Side-chain swaps in an antibody Fv modelled against SdhE

The starting design was an antibody Fv modelled against a mostly helical patch of the FAD assembly factor SdhE from Betaproteobacteria, with its heavy chain making most of the contacts. All structures and outcomes described here were predicted by computer, and none was measured at the bench. Residues are numbered sequentially along each chain, not by an antibody scheme.

Target: MNIDHVIRYKSRRGLLELDLVLGDFYQNEYESLSLVEKNALLKILKKQDNDLWNILSTRNLRELIKEEVSDD

Starting design: VH: EVQLQQSGAELVKPGASVKLSCKASGYTFQFYLLHWVKQRPGRGLEWIGRIFPQFDIIKYNLKFKSKATLTVDKPSSTAYMQLSSLTSEDSAVYYCARFALPGKYYFDYWGQGTTLTVSS VL: QAVVTQESALTTSPGETVTLTCRSSTGAVGDGYYPNWVQEKPRHLFTGLIGGTSIRVPGVPARFSGSLIGNKAALTITGAQTEDEAIYFCALVNASIGVFGGGTKLTVL

This is the structural model for those sequences.
Amino acid sequence: MNIDHVIRYKSRRGLLELDLVLGDFYQNEYESLSLVEKNALLKILKKQDNDLWNILSTRNLRELIKEEVSDD
Amino acid sequence: EVQLQQSGAELVKPGASVKLSCKASGYTFQFYLLHWVKQRPGRGLEWIGRIFPQFDIIKYNLKFKSKATLTVDKPSSTAYMQLSSLTSEDSAVYYCARFALPGKYYFDYWGQGTTLTVSS
Amino acid sequence: QAVVTQESALTTSPGETVTLTCRSSTGAVGDGYYPNWVQEKPRHLFTGLIGGTSIRVPGVPARFSGSLIGNKAALTITGAQTEDEAIYFCALVNASIGVFGGGTKLTVL
């Protein structure tokens, strides 16, 4: 299963608010991501729904991806 | 007390544009979705689109994607809908409606409606 | 795009139980949607009743309940009252779309 399929699968969540934010990101920004950034996104998507929403409700997802790339 | 106060009735000519407003009060504006809905007699309700003010995430019904533009002004807790290239088919009552998150996923409060009449 | 279908009209009497239904042209309403019920009273007075299939908006009387029945969403009014005479819209909402039904006119005689 390639990384794009895994990210798409893991971007569908049990919270409508996450589906809204992740869906918008996938539609408008995902295509511009490098492989390194896609791997960072995949790590972020491993968080549980409530934890992910607590972060995304106050932080921009592009910002989080940049931080995750830098922390590697 | 939650309120959605919509702008007054509009009488406009075909081909013009109009900007309708929906001023929210009594809650934290950015944390709720605002939906826009069109009502014509005998036609029920048509969903135009919604905006998530916190993230400026906008979704349109494809039927309205070239007709309507949704925006917000967070400092004034006001949502706007601009309708362009008006025709008689745009004559209707337009509503804004709040949609609650998280875990609730319901419409709760509706504006009083704005009547738009497009007439030569 | 999905078409949402509701009964066009129903008649009941005070004290009776009535069930309004809502179905989607594309499949089961509980799969991929958050069904909603909205009431319209005269002079364009709209209020939300139910969302997320069965979650009652605060302040909505307990006689209103929402459920899934097979592939349909259902609004049940247990012990209908004369002030329940109104138009009831179903809305199917998710991250991608919202779609309203044509509305059910409920008469309470």

Target L16 lay against heavy F99, L101 and Y105 of CDR-H3 and light Y34 of CDR-L1. Heavy Y105 also hydrogen-bonded to target E17 and the L16 backbone, and heavy P102 rested on E17. Heavy L33, heavy F52 and light A95 surrounded target L20, with A95 also reaching target D19. In CDR-H2, heavy F55 covered target V21, W53 and S57, and heavy I57 met target V21 and D24. Heavy Q54 and K59 hydrogen-bonded to the target S57 backbone and Q27, respectively. Each step was made on the running best and compared with it.

In step 1, heavy F55Q in CDR-H2 was predicted to be tolerated, with no real change. Glutamine kept the contact with target V21 but exchanged the ring's packing on W53 and S57 for hydrogen bonds to the backbone of target L56 and R59. Heavy Q54 and I57 also gained contacts. The new interactions may have offset the lost ones, and the starting design remained the running best.

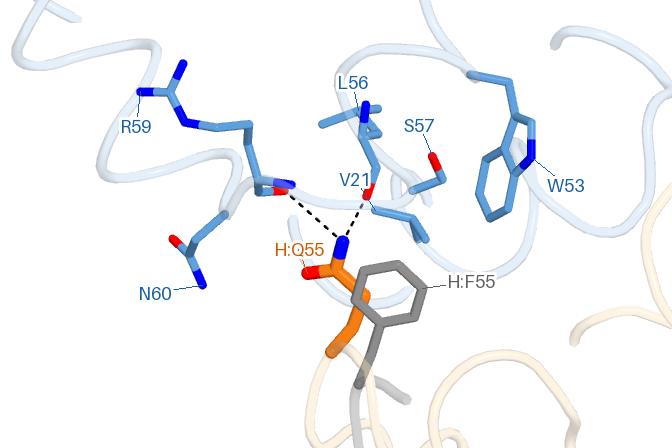
Heavy F55Q near target V21, W53, L56, S57 and R59, with the old side chain gray, the new one orange and target residues blue. Throughout, dashed lines are the polar contacts of just the one model drawn; the text goes by what most predictions agree on, which may be fewer bonds.

Step 2 combined heavy F55I with heavy G103E in CDR-H3 and was predicted to bind far more weakly. The complex could not be placed reliably. Isoleucine may cover target V21 and W53 less well than a ring, and glutamate put a negative charge where glycine had grazed the acidic target E17. Either could have been responsible, and both were dropped.

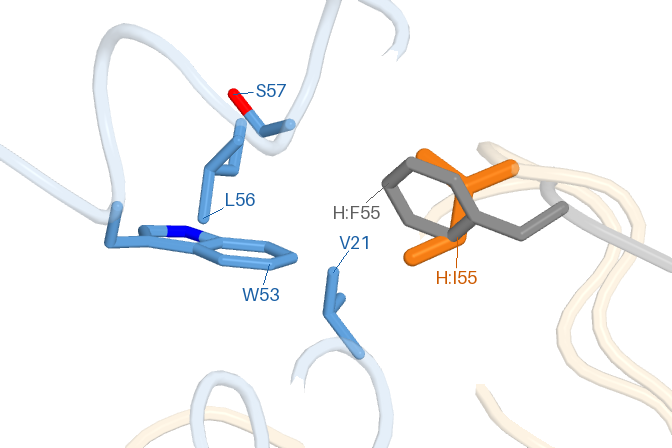
Heavy F55I beside target V21, W53, L56 and S57.

Light D31V in CDR-L1, step 3, left predicted binding about the same. Neither aspartate nor valine touched the target consistently, which may be why removing the charge mattered little. The swap was not kept.

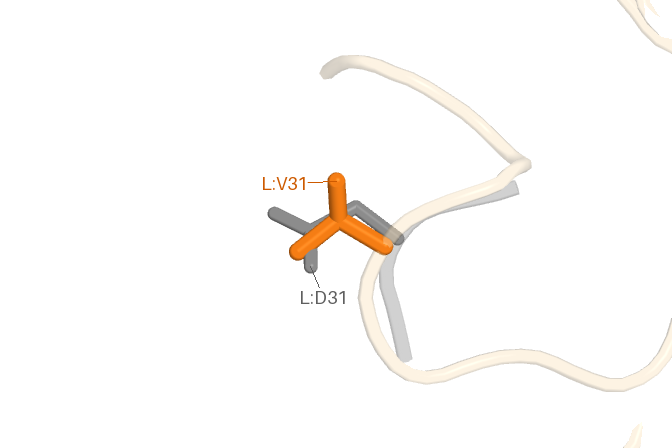
Light D31V, with no target residue close enough to draw.

With heavy Q54F in CDR-H2, step 4, the design was predicted to bind more weakly. Glutamine had hydrogen-bonded to the target S57 backbone, which a phenyl ring cannot do. The variant's placement was uncertain, so the lost bond is only a likely explanation. Glutamine stayed.

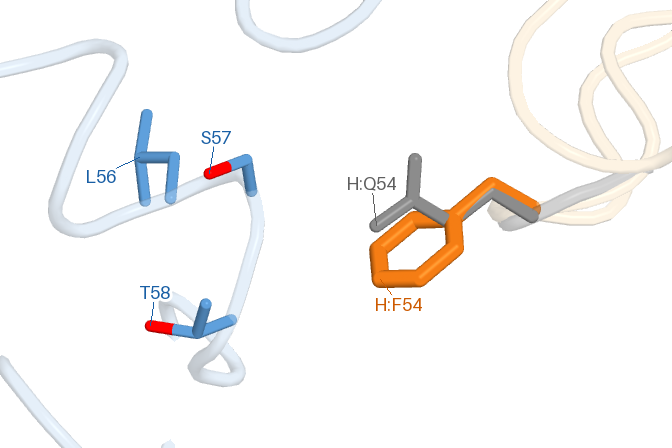
Heavy Q54F beside target L56, S57 and T58.

Step 5, light G32R in CDR-L1, was predicted to be advantageous and became the running best. Neither glycine nor arginine made a steady contact with the target, so the contacts did not explain the gain.

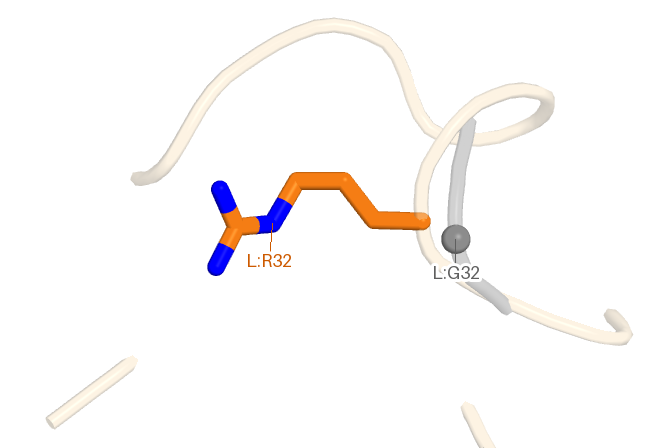
Light G32R, with no target residue within drawing range.

Heavy I57Y in CDR-H2, step 6, was predicted to be severely damaging. Isoleucine had fitted against target V21 and D24, whereas the tyrosine variant found no dependable binding position. A long aromatic side chain may suit this helix face less well than a compact one. The swap was discarded.

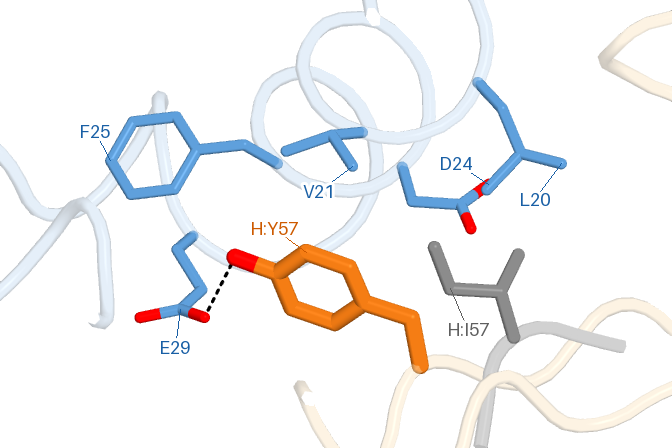
Heavy I57Y near target L20, V21, D24 and F25.

Step 7 paired light Y33H in CDR-L1 with light I97G in CDR-L3, and the design was predicted to bind more tightly. Neither position held a steady target contact before or after, but other residues shifted. Light R32 formed a salt bridge with target D19 and a hydrogen bond to the target R13 backbone, and heavy L101 reached target E17. Heavy Y105 lost its bond to the target L16 backbone, and light A95 left target L20. The smaller side chains may have let the loops resettle, although their effects could not be separated. Both were carried forward.

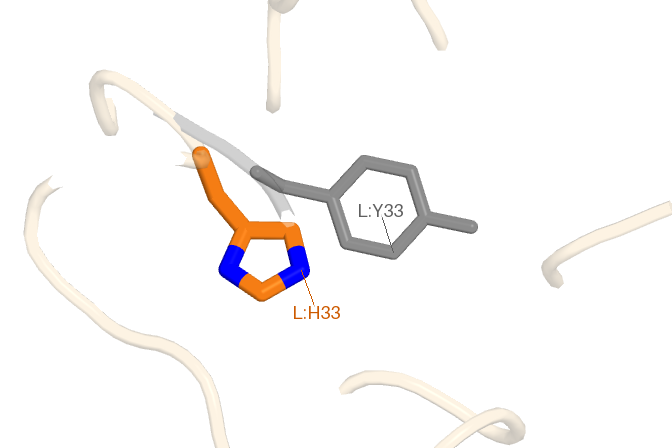
Light Y33H, with no target residue near enough to show.

In step 8, light Y34P in CDR-L1 was predicted to weaken binding greatly. Tyrosine had been lying against target L16 and hydrogen-bonding to its backbone. Proline lacks both the reach and the hydroxyl, and it constrains the loop, any of which could explain why no reliable complex emerged. It was not adopted.

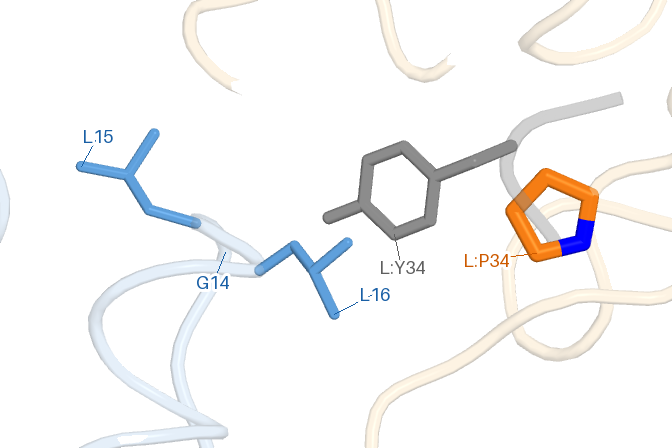
Light Y34P beside target G14, L15 and L16.

Heavy Y105F in CDR-H3, step 9, was predicted to bind much more weakly. Tyrosine had packed against target L16 and E17 while hydrogen-bonding to E17, and the variant could not be positioned with confidence. Because only the hydroxyl was removed, the bond to the glutamate appeared important. Tyrosine was retained.

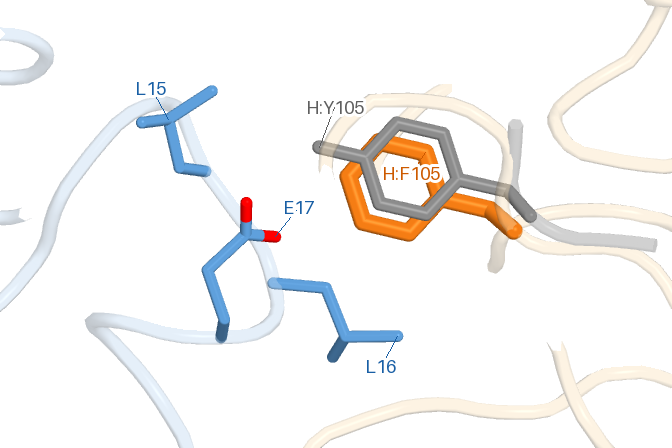
Heavy Y105F beside target L15, L16 and E17.

For step 10, heavy L101P in CDR-H3, the prediction was a large loss of binding. Leucine had covered target L16 and E17, and the proline variant had no well-defined placement. Proline probably offered too little nonpolar reach or bent the loop unfavorably, and the running best stood.

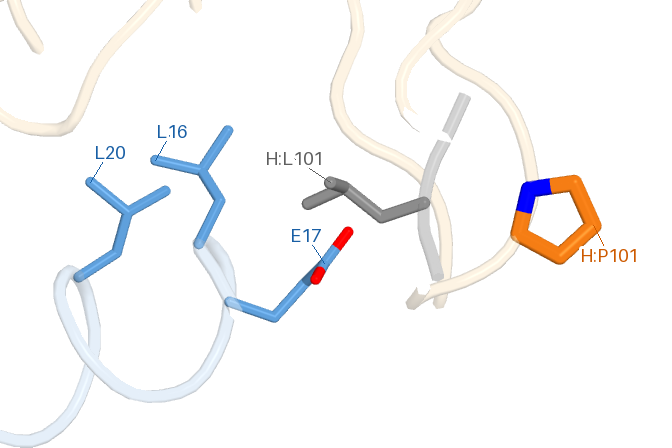
Heavy L101P near target L16, E17 and L20.

Light N94Y in CDR-L3, step 11, was predicted to be tolerated without benefit. Both side chains only brushed target L16, so the ring apparently added little useful surface. Light R32 also came near the like-charged target R12. The swap was left behind.

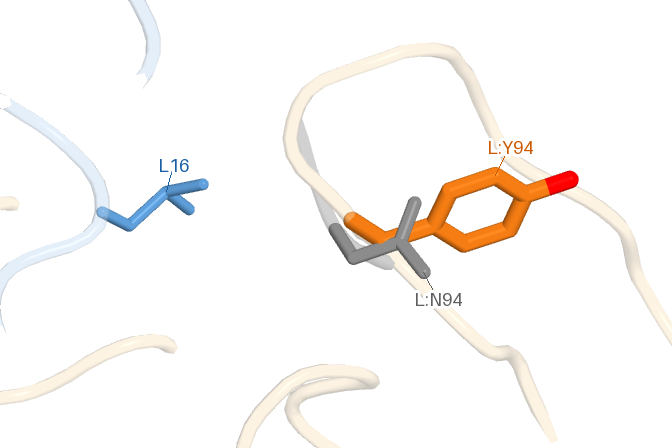
Light N94Y near target L16.

Step 12 placed light R32L and light Y34L together in CDR-L1 and was predicted to be strongly damaging. Light L32 merely skimmed target G14, giving up the D19 salt bridge and the R13 backbone bond. Light L34 still touched target L16 but no longer bonded to its backbone. Nonpolar contact seemed a poor substitute for these interactions, though the loss could not be assigned to either swap. Neither was kept.

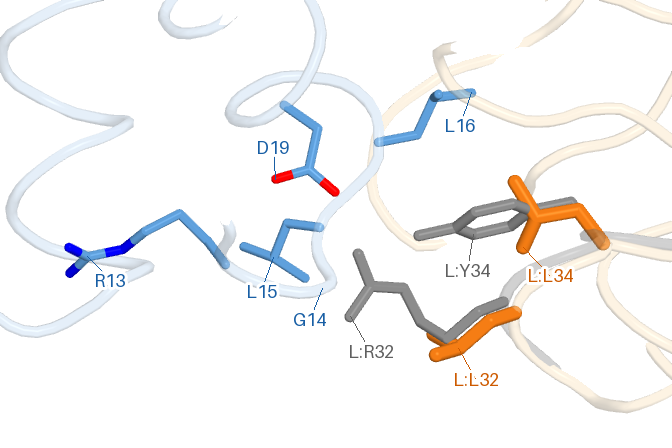
Light R32L and Y34L near target R13, G14, L16 and D19.

Heavy Q30I in CDR-H1 and heavy P102G in CDR-H3, step 13, were together predicted to bind more tightly. Heavy position 30 had no steady target contact in either form. Where proline had rested on target E17, glycine hydrogen-bonded to it through the backbone, plausibly using the amide hydrogen that proline lacks. Heavy Y105 regained its bond to the target L16 backbone as light Y34 lost its own, and light R32 lay near target R12. The new E17 bond is a reasonable explanation, but neither swap was tested alone. The pair entered the running best.

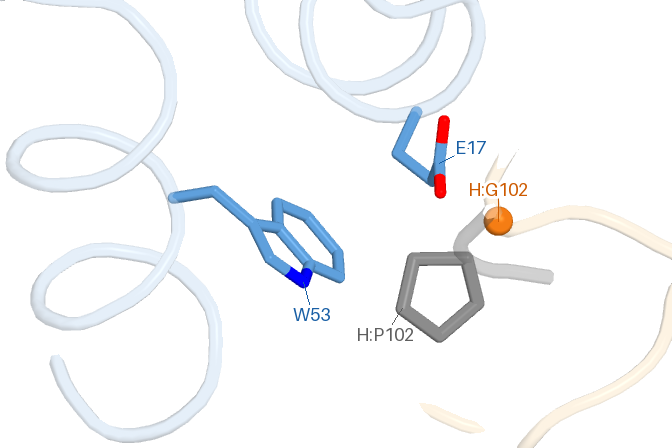
Heavy P102G near target E17 and W53.

Step 14 joined heavy I57Y with heavy L101Y and was predicted to bind far more weakly. Heavy Y57 still met target V21 and D24, but heavy F55 lost V21. Heavy Y101 kept target E17 and moved from L16 to W53. Heavy K59 bonded to target Q27 and light A95 returned to target L20, evidently without compensating. Since heavy I57Y had been damaging alone, the cost of L101Y remained unclear. Both were set aside.

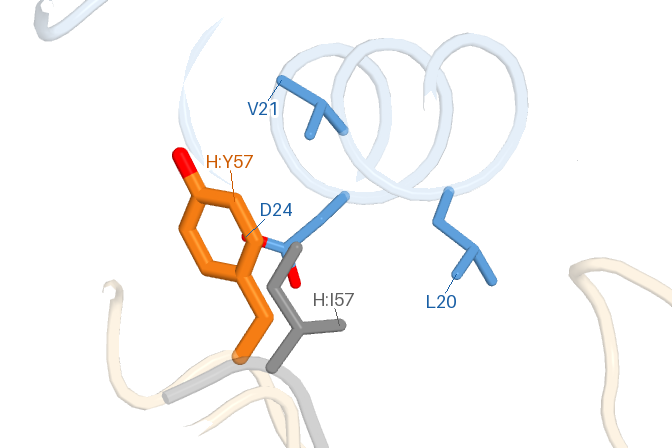
Heavy I57Y beside target L20, V21 and D24.

In step 15, heavy I57R with heavy Y105W was predicted to be highly damaging. No trustworthy arrangement of the complex was found. Arginine might have paired with target D24, but it replaced compact packing on V21, while tryptophan removed the hydroxyl suited to target E17. Both readings fit earlier steps, and neither swap was taken forward.

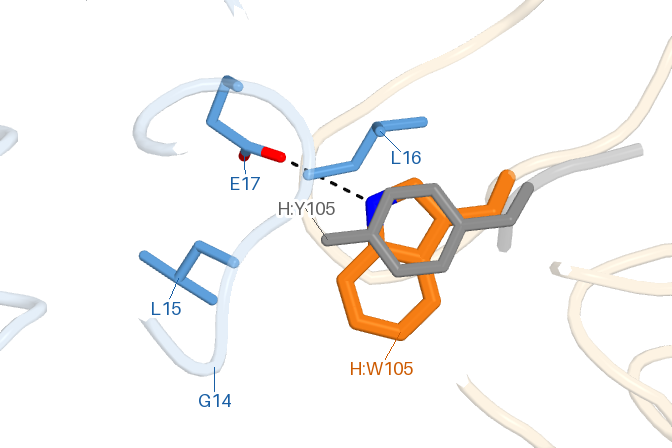
Heavy Y105W beside target G14, L15, L16 and E17.

Heavy F55N and light Y34S, step 16, sharply weakened predicted binding. Phenylalanine had by then spanned target V21, W53, L56 and S57, whereas asparagine scarcely reached V21. Serine lost hold of target L16. Heavy F52 also left target L20, and heavy Q54 lost its S57 bond. Shortening both side chains probably loosened the interface broadly, and the pair was dropped.

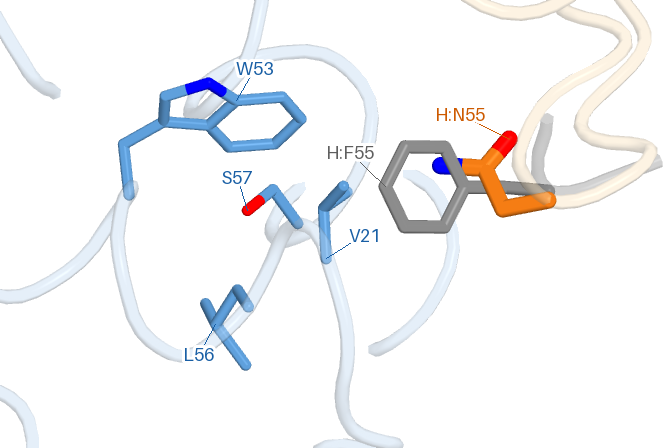
Heavy F55N near target V21, W53, L56 and S57.

Step 17, heavy Q54P, was predicted to bind more weakly. The hydrogen bond to the target S57 backbone disappeared, and proline made no lasting contact in its place. As with phenylalanine, the missing polar group was a likely cause, so glutamine remained.

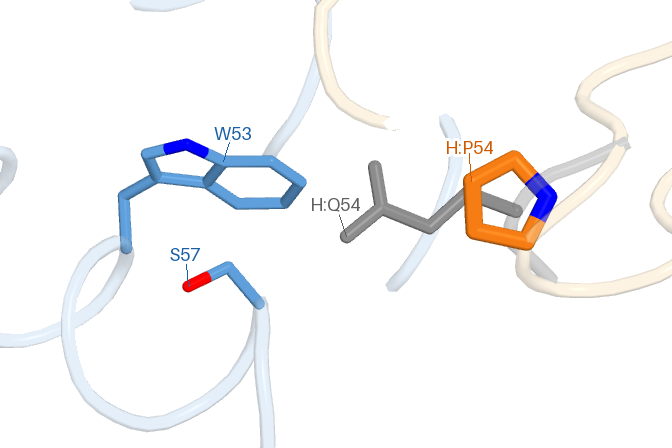
Heavy Q54P near target W53 and S57.

In step 18, heavy F55W with light Y34P was predicted to bind much more weakly. Tryptophan lay on target T58 and R59 instead of the patch around V21 and W53, and proline lost target L16. Light Y34P had already been very damaging alone, so the effect of tryptophan was unresolved. The running best was unchanged.

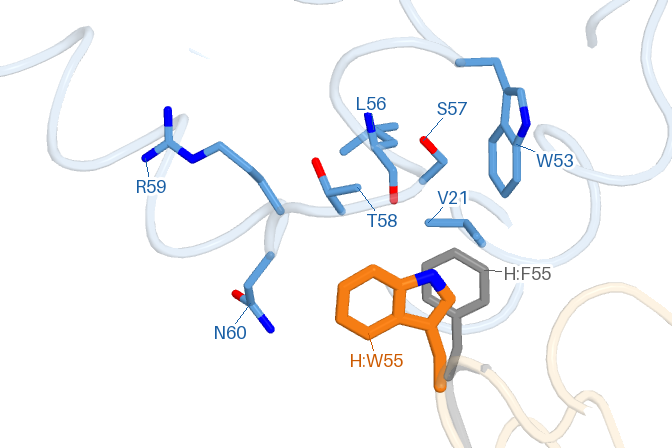
Heavy F55W near target V21, W53, T58 and R59.

The best design overall came from step 13 and carried heavy Q30I and P102G with light G32R, Y33H and I97G. It was predicted to bind far more tightly than the start, with moderate confidence in the modelled interface.

Final design: VH: EVQLQQSGAELVKPGASVKLSCKASGYTFIFYLLHWVKQRPGRGLEWIGRIFPQFDIIKYNLKFKSKATLTVDKPSSTAYMQLSSLTSEDSAVYYCARFALGGKYYFDYWGQGTTLTVSS VL: QAVVTQESALTTSPGETVTLTCRSSTGAVGDRHYPNWVQEKPRHLFTGLIGGTSIRVPGVPARFSGSLIGNKAALTITGAQTEDEAIYFCALVNASGGVFGGGTKLTVL

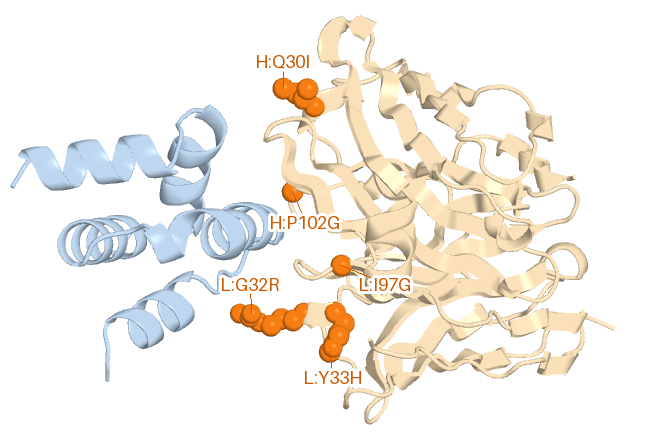
The final complex, with the target pale blue, the binder pale orange and side chains that differ from the start as orange spheres.

Against this target, the predictions favor nonpolar cover of L16, L20 and V21, edged by hydrogen bonds. Target L16 and E17 appear best served by leucine at heavy 101 and tyrosines at heavy 105 and light 34, with the heavy Y105 hydroxyl available to E17. A free backbone amide at heavy 102 may help. Heavy L33 and F52 on target L20, and heavy F99 on L16, were never varied. In CDR-H2, the models favor a hydrogen-bonding glutamine at heavy 54 and a compact isoleucine at heavy 57, while heavy 55 accepts phenylalanine or glutamine. Arginine is favored at light 32, although its salt bridge to target D19 was absent from the final model. The predictions argue against proline at heavy 54, heavy 101 or light 34, aromatic rings at heavy 54 or 57, and removal of the heavy 105 hydroxyl.